Designing a nanobody against a YHS domain protein

A tryptophan on a target helix, lying against the nanobody's framework, is the landmark of this site. The target is a YHS domain protein from Cytophagales, possibly just one domain of it. Nothing here was measured in a lab: all structures and outcomes are computed.

Target sequence: MDEKPIYHRKGLALEGYDVVGYFDQKIMKGRPNLSISYQGLEWRFVDQEHLDLFSSNPDKFLPKYGGYCAFGAANGYKAKPKMSSFHVMEGRLYFNFSDYIQERWLAERDQKIKVADQKWPATKSLIPIKANRHWVYIRYRFMKLFGVDTLK

Starting nanobody: QVQLVESGGGLVQAGGSLRLSCAASGSISSFNPMGWYRQAPGKQRELVAVISSTGRTKYADSVEGRSTISSDNAKNTVYLQLSSLKPEDTAVYYCNAAKYYPGDPFRADDYWGQGTQVTVSS

Predicted complex (target, then binder):
């Protein structure tokens, strides 16, 4: 099976969350009976209106970096998103690995997007890294407490 | 490469104390941080304490107030003093030496010891 650039679990894009809802600042699980196939994945929606909006123009709603962590993309990795750690800006949807990673990403957002856009063509086909949220949180806390998080 | 060897584990009664030692085969001043972690059967390995290369410390909530991490750079050794031990402290305790990368929180270069068993009886 080809490695897909879009984050998915068992063929389900974005864990079954309604991608259109994010553009209205709503985090909603889609319904199994309201779905379409796009790019070899099942996409679910909360209602027919969202399904129709996506069907008519899927590229409008596709998340940057396939919905993988935007911070990770700037480092050349595919890391799973936390589906509630999102940001919509200039019509584009971004996800991050955790709220803590998103906080750091927002502080350096424009630079991280610029670098991630340059790296994404080479990154999109890679196998996602396995990252444990407990360990990433420990490293984040250490770096923030001891000042290393400010280094670029 | 560094090798880490833990010692000082064993069986202790509740309310007792233990001092764990982690001897490194090379200079510990090149690592930031060094730390102690533990893993009980069926659980994920969890942080106990970390110490920075400048001596700053951080503890898990579960052991704060009854544990002390320290280092002796001349002996390339890191210590964990545990006191007021409880049965829930029973675990394999692991020493860790790490290099964190400020620009990439998804990456760390880690070295681990083989662990020392601490068993706290009631």

Numbering is sequential along each chain. The tryptophan, Trp135, belongs to a helical stretch that also carries Arg139, Phe142, Leu145 and Phe146. Each step makes its substitutions in the binder and is compared with the best design so far.

1. Arg56, in the binder's CDR2, rests on the target's Phe146. Does R56I push predicted affinity up or down? Up, and the substitution is kept. Isoleucine reaches both Leu145 and Phe146 of the target, while the binder's Leu47 and Val50 settle against target Phe142. A branched hydrocarbon probably suits this greasy surface better than a charged side chain.

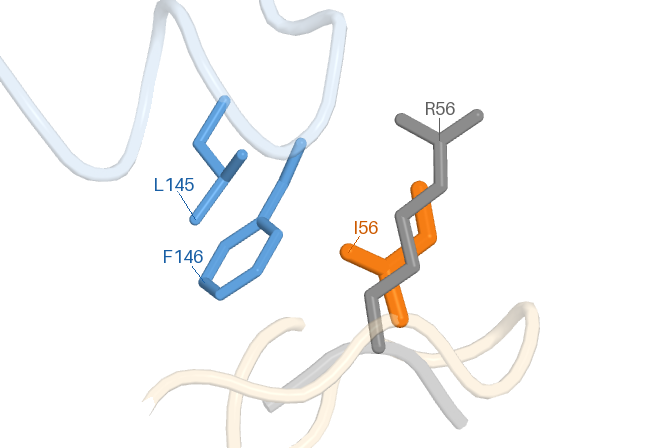
R56I beside the target's Leu145 and Phe146, with the old side chain gray, the new one orange and target residues blue. Throughout, dashed lines are the polar contacts of just the one model drawn; the text follows the consensus of the predictions, so the two can differ.

2. The binder's Pro33, in CDR1, now lies against target Phe146. Would P33A be expected to give a better binder? Yes, the prediction improves, and alanine is carried forward. It touches the same phenylalanine, while binder Lys58 loses its packing on target Leu145. The contacts do not explain the gain, though removing proline's ring may let the backbone relax.

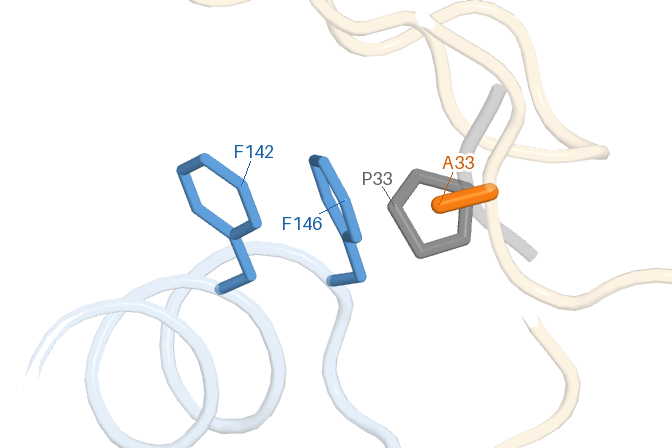
P33A with the target's Phe142 and Phe146.

3. Gly103, in the binder's CDR3, only grazes the target's Phe71, Asn75, Arg104, Met143 and Asp149. What does G103R do to complex formation? It is predicted to be strongly disfavoured, so glycine stays. The arginine lies against target Lys152, and although some contacts form elsewhere, binder Tyr100 and Pro105 lose target Val148 and Tyr140, respectively. A long cation may fit poorly near the target's own positive charges, or the loop may need glycine's flexibility.

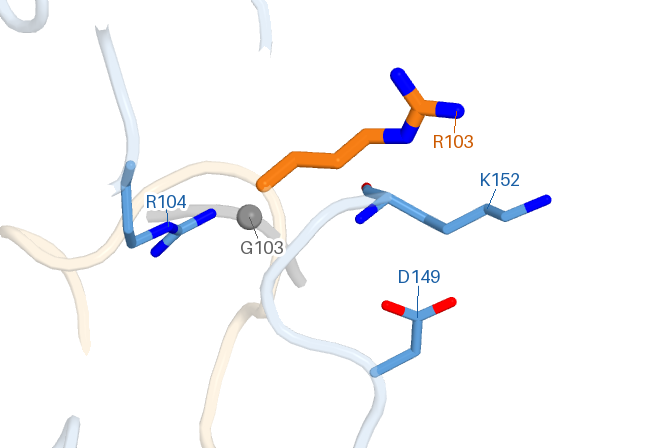
G103R with the target's Arg104, Asp149 and Lys152.

4. The binder's Lys58, in CDR2, brushes target Phe142 and Leu145. Its Phe106, in CDR3, sits among target Phe71, Tyr77, Ala79, Phe97, Ile101 and Ile129, with a backbone hydrogen bond to Arg139. Which way does K58V/F106V move predicted affinity? Sharply up, and both substitutions are kept. Val58 packs against target Phe142 and Phe146, while Val106 retains Tyr77, Phe97, Ile101 and the hydrogen bond. Better nonpolar cover of the helix and a less crowded CDR3 are both plausible, but neither substitution can be credited alone.

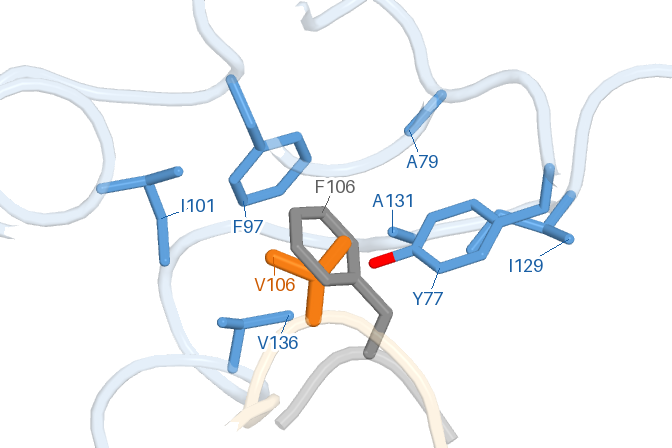
F106V with target residues including Tyr77, Phe97, Ile101 and Ile129.

5. Asp104, in the binder's CDR3, touches target Phe71 and Tyr77 and hydrogen-bonds to the tyrosine. Should D104W make a better binder? No, a much worse one is predicted, and it is dropped. The tryptophan loses these contacts and merely skims target Met143, and binder Arg107 also leaves Tyr77. Aromatic bulk apparently cannot replace a small, well-placed polar group.

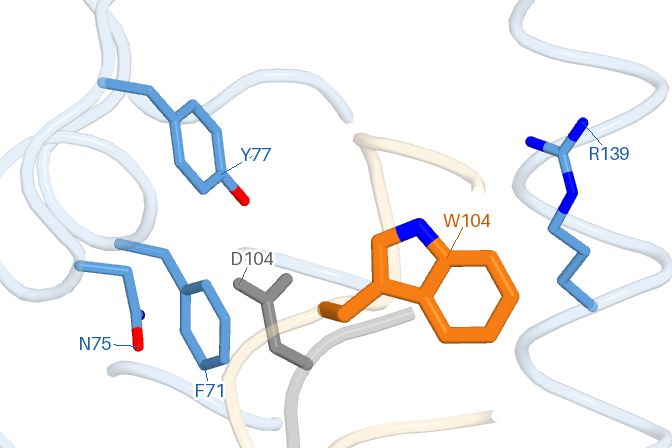
D104W with the target's Phe71, Asn75, Tyr77 and Arg139.

6. The binder's Val50, in CDR2, contacts both Phe142 and Phe146 of the target. How does V50E affect complex formation? The prediction turns heavily against it, so valine remains. Glutamate keeps only Phe142, which binder Leu47 no longer touches, and binder Pro105 loses its backbone hydrogen bond to target Arg139. Burying a carboxylate against aromatic rings is probably costly.

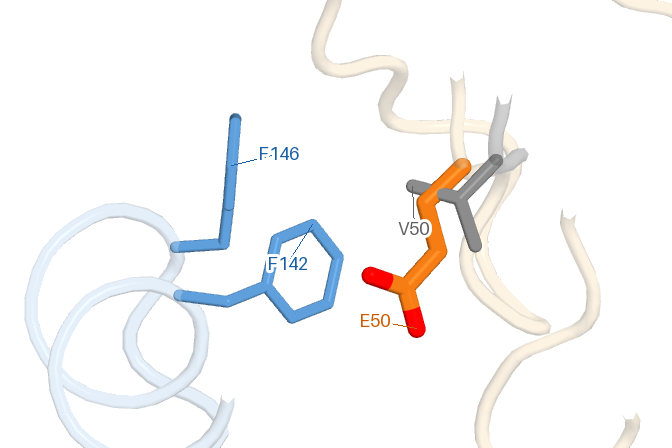
V50E with the target's Phe142 and Phe146.

7. Binder Ala33 touches target Phe146, and binder Gly103 lies lightly against several target residues, including Phe71 and Arg104. Does A33L/G103K raise or lower predicted affinity? It lowers it greatly, and neither is kept. The nanobody shifts: Leu33 meets target Arg139 and Phe142, Lys103 hardly engages, and binder Val50 and Ser52 come off Phe146. The result echoes step 3, but the larger leucine could also be responsible.

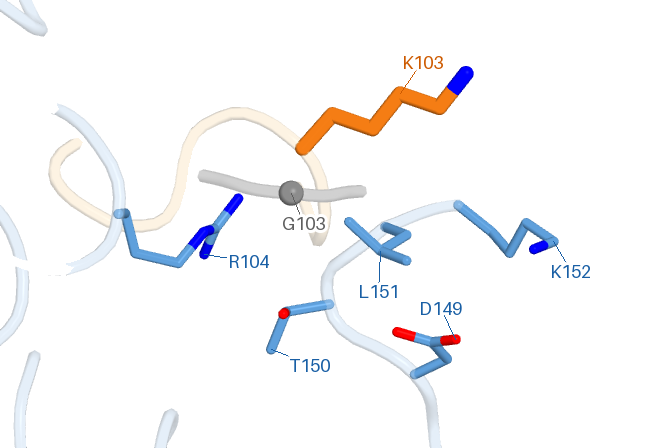
G103K with target residues including Arg104, Asp149 and Lys152.

8. Arg107, in the binder's CDR3, leans on target Tyr77. Is R107L likely to improve the binder? No, it is predicted to be far worse and is set aside. Leucine keeps Tyr77 and adds target Phe97, so the contacts do not account for the loss. Arginine's charge or polar tip may matter in a way that packing does not reveal.

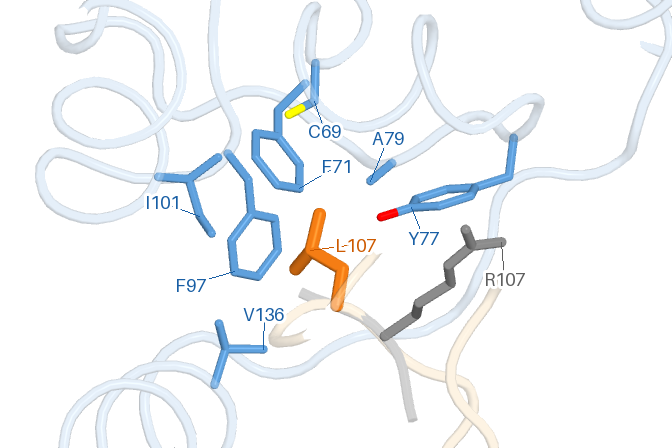
R107L with target residues including Phe71, Tyr77 and Phe97.

9. With binder Arg107 still against target Tyr77, what follows for complex formation from R107F? It is predicted to be strongly disfavoured, and arginine stays. No reliable binding arrangement emerges, so new contacts cannot be read. Together with the leucine result, this suggests that hydrophobicity cannot replace what arginine provides.

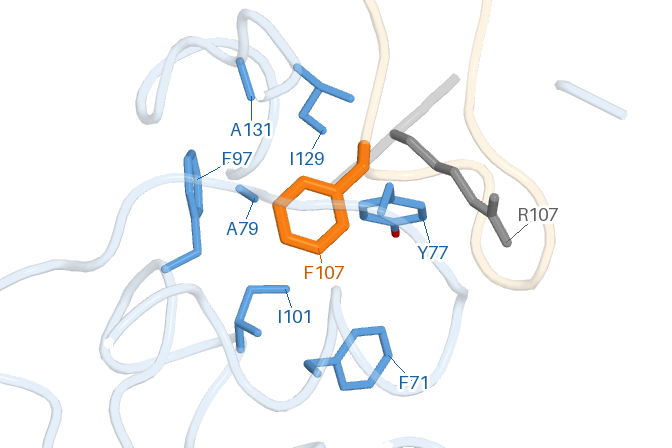
R107F with target residues including Tyr77, Phe97 and Ile101.

10. Binder Val106 nestles against target Tyr77, Phe97 and Ile101, and its backbone bonds to Arg139. Does V106A send predicted affinity up or down? Far down, so valine is retained. Alanine makes only glancing contacts and loses the hydrogen bond. Since both phenylalanine and valine reach those three hydrophobic residues, a lone methyl group is probably too small.

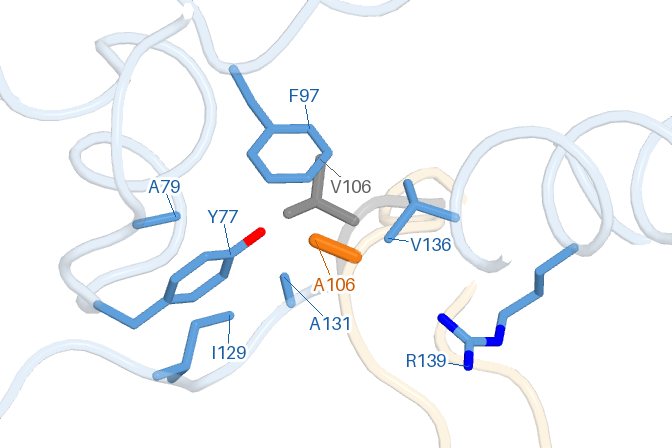
V106A with target residues including Tyr77, Phe97, Val136 and Arg139.

11. In the binder's CDR3, Tyr101 just brushes target Met143, while Asp104 touches Phe71 and bonds to Tyr77. Would Y101F/D104P be expected to bind better? No, the prediction is much worse, and both are discarded. The nanobody cannot be placed with confidence. Proline removes the hydrogen-bonding side chain and constrains the loop, a plausible cause, though the loss of tyrosine's hydroxyl is not tested separately.

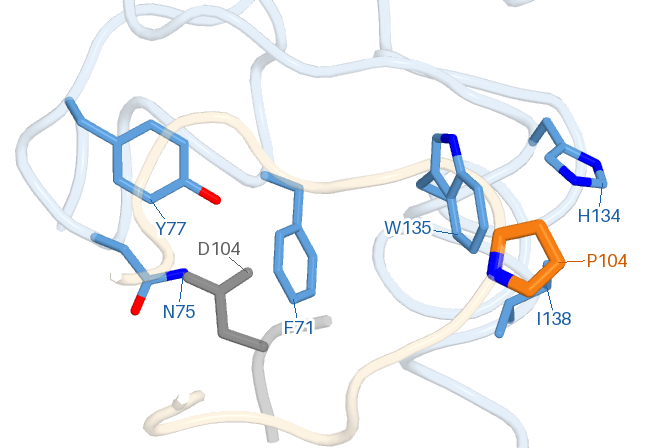
D104P, laid onto the earlier design's pose, with target residues including Phe71, Asn75 and Tyr77.

12. Binder Ser52, in CDR2, touches target Phe146, and binder Pro102, in CDR3, touches target Val148. What does S52Y/P102V mean for complex formation? It is predicted to suffer badly, and the pair is dropped. The modelled placement is too uncertain to interpret. Tyrosine could crowd the helix, or valine could loosen the loop.

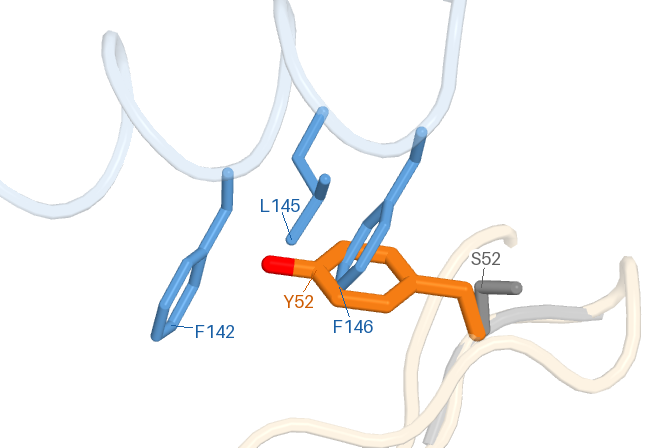
S52Y, laid onto the earlier design's pose, with the target's Phe142, Leu145 and Phe146.

13. Binder Ser52 rests on target Phe146, while Pro105, in CDR3, contacts target Ile101 and Tyr140 and makes a backbone hydrogen bond to Arg139. Which direction does predicted affinity take with S52A/P105E? Steeply down, and neither is adopted. No dependable complex is modelled. Putting a flexible, charged residue into proline's hydrophobic niche looks the harsher change, but the serine's hydroxyl may matter too.

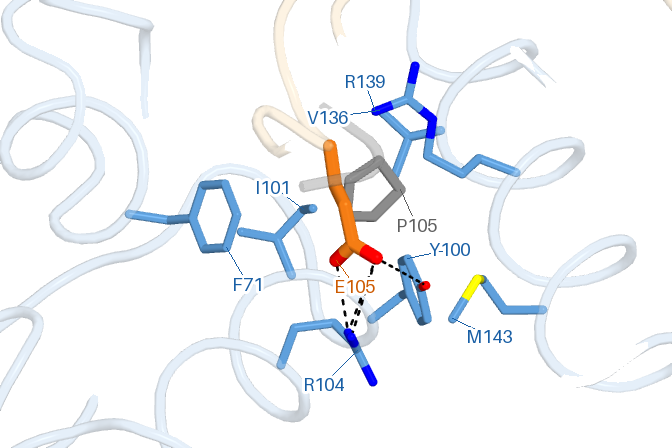
P105E with target residues including Phe71, Ile101, Arg104 and Arg139.

14. Binder Asp104 sits against target Phe71 and hydrogen-bonds to Tyr77. Does D104S promise a better binder? No, a far worse one is predicted, so aspartate stays. The nanobody's position becomes uncertain. Serine is small and polar, but may lack the reach or charge needed here.

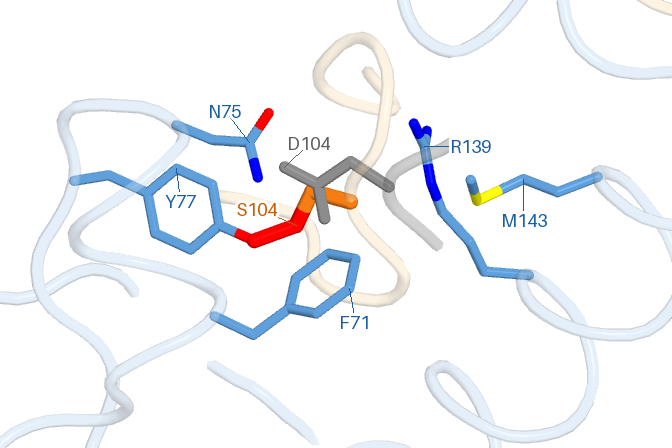
D104S with target residues including Phe71, Asn75 and Tyr77.

15. The same binder Asp104, beside target Phe71 and Tyr77, can be exchanged for its amide. How does complex formation fare with D104N? It is predicted to be strongly disfavoured, and the substitution is dropped. Again there is no trustworthy arrangement to inspect. Asparagine nearly matches aspartate's shape, so the carboxylate itself seems important, consistent with every replacement tried here.

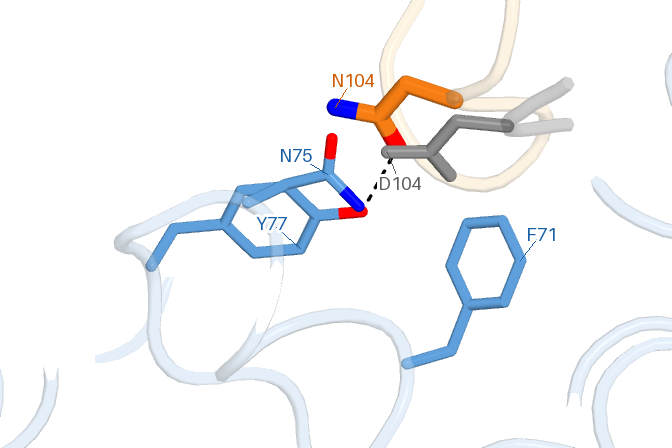
D104N with the target's Phe71, Asn75 and Tyr77.

16. Binder Ser52 lies against the ring of target Phe146. Does S52E move predicted affinity up or down? Down by a wide margin, and serine remains. The model finds no convincing placement. Glutamate's size and charge probably suit this nonpolar surface poorly, much as at binder position 50.

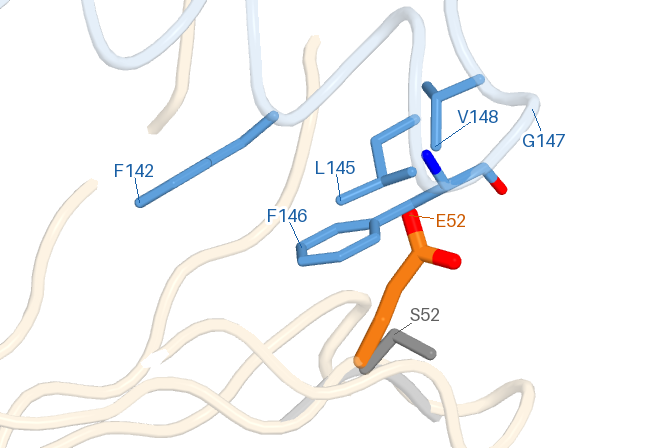
S52E, laid onto the earlier design's pose, with target residues including Phe142, Leu145 and Phe146.

The best design overall comes from step 4 and carries P33A/R56I/K58V/F106V. It is predicted to bind far better than the starting nanobody, with a confidently modelled interface.

Final nanobody: QVQLVESGGGLVQAGGSLRLSCAASGSISSFNAMGWYRQAPGKQRELVAVISSTGITVYADSVEGRSTISSDNAKNTVYLQLSSLKPEDTAVYYCNAAKYYPGDPVRADDYWGQGTQVTVSS

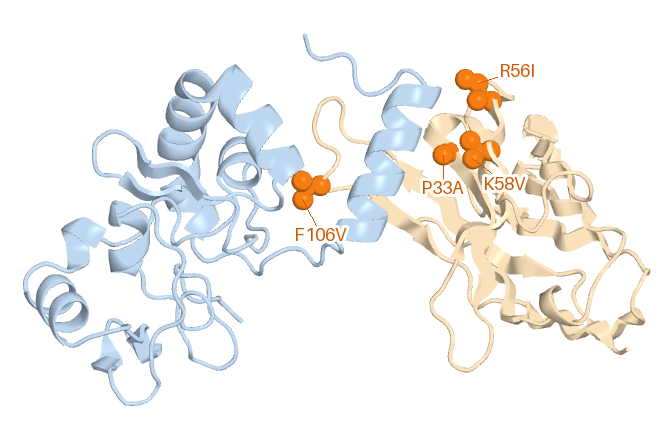
The final complex, with the target pale blue, the binder pale orange and side chains that differ from the start as orange spheres.

Against the target's Phe142, Leu145 and Phe146, the predictions favor compact, uncharged binder residues: Ala33, Val50, Ser52, Ile56 and Val58. The binder's framework supports them, with Leu47 on Phe142 and Tyr37 on Trp135.

In CDR3, they favor a carboxylate at 104 to bond with target Tyr77, arginine at 107, glycine at 103, and a hydrophobic residue larger than alanine at 106, where the best design has valine. Target Arg139 is held by the backbones of binder Pro105 and Val106, packing from Tyr100 and a salt bridge from Asp110. The prolines at binder 102 and 105 are prudent to keep, though each was replaced only alongside another substitution.

The predictions argue against glutamate facing the two phenylalanines, long positive side chains at binder 103, hydrophobic replacements for Arg107, and even a conservative change to Asp104.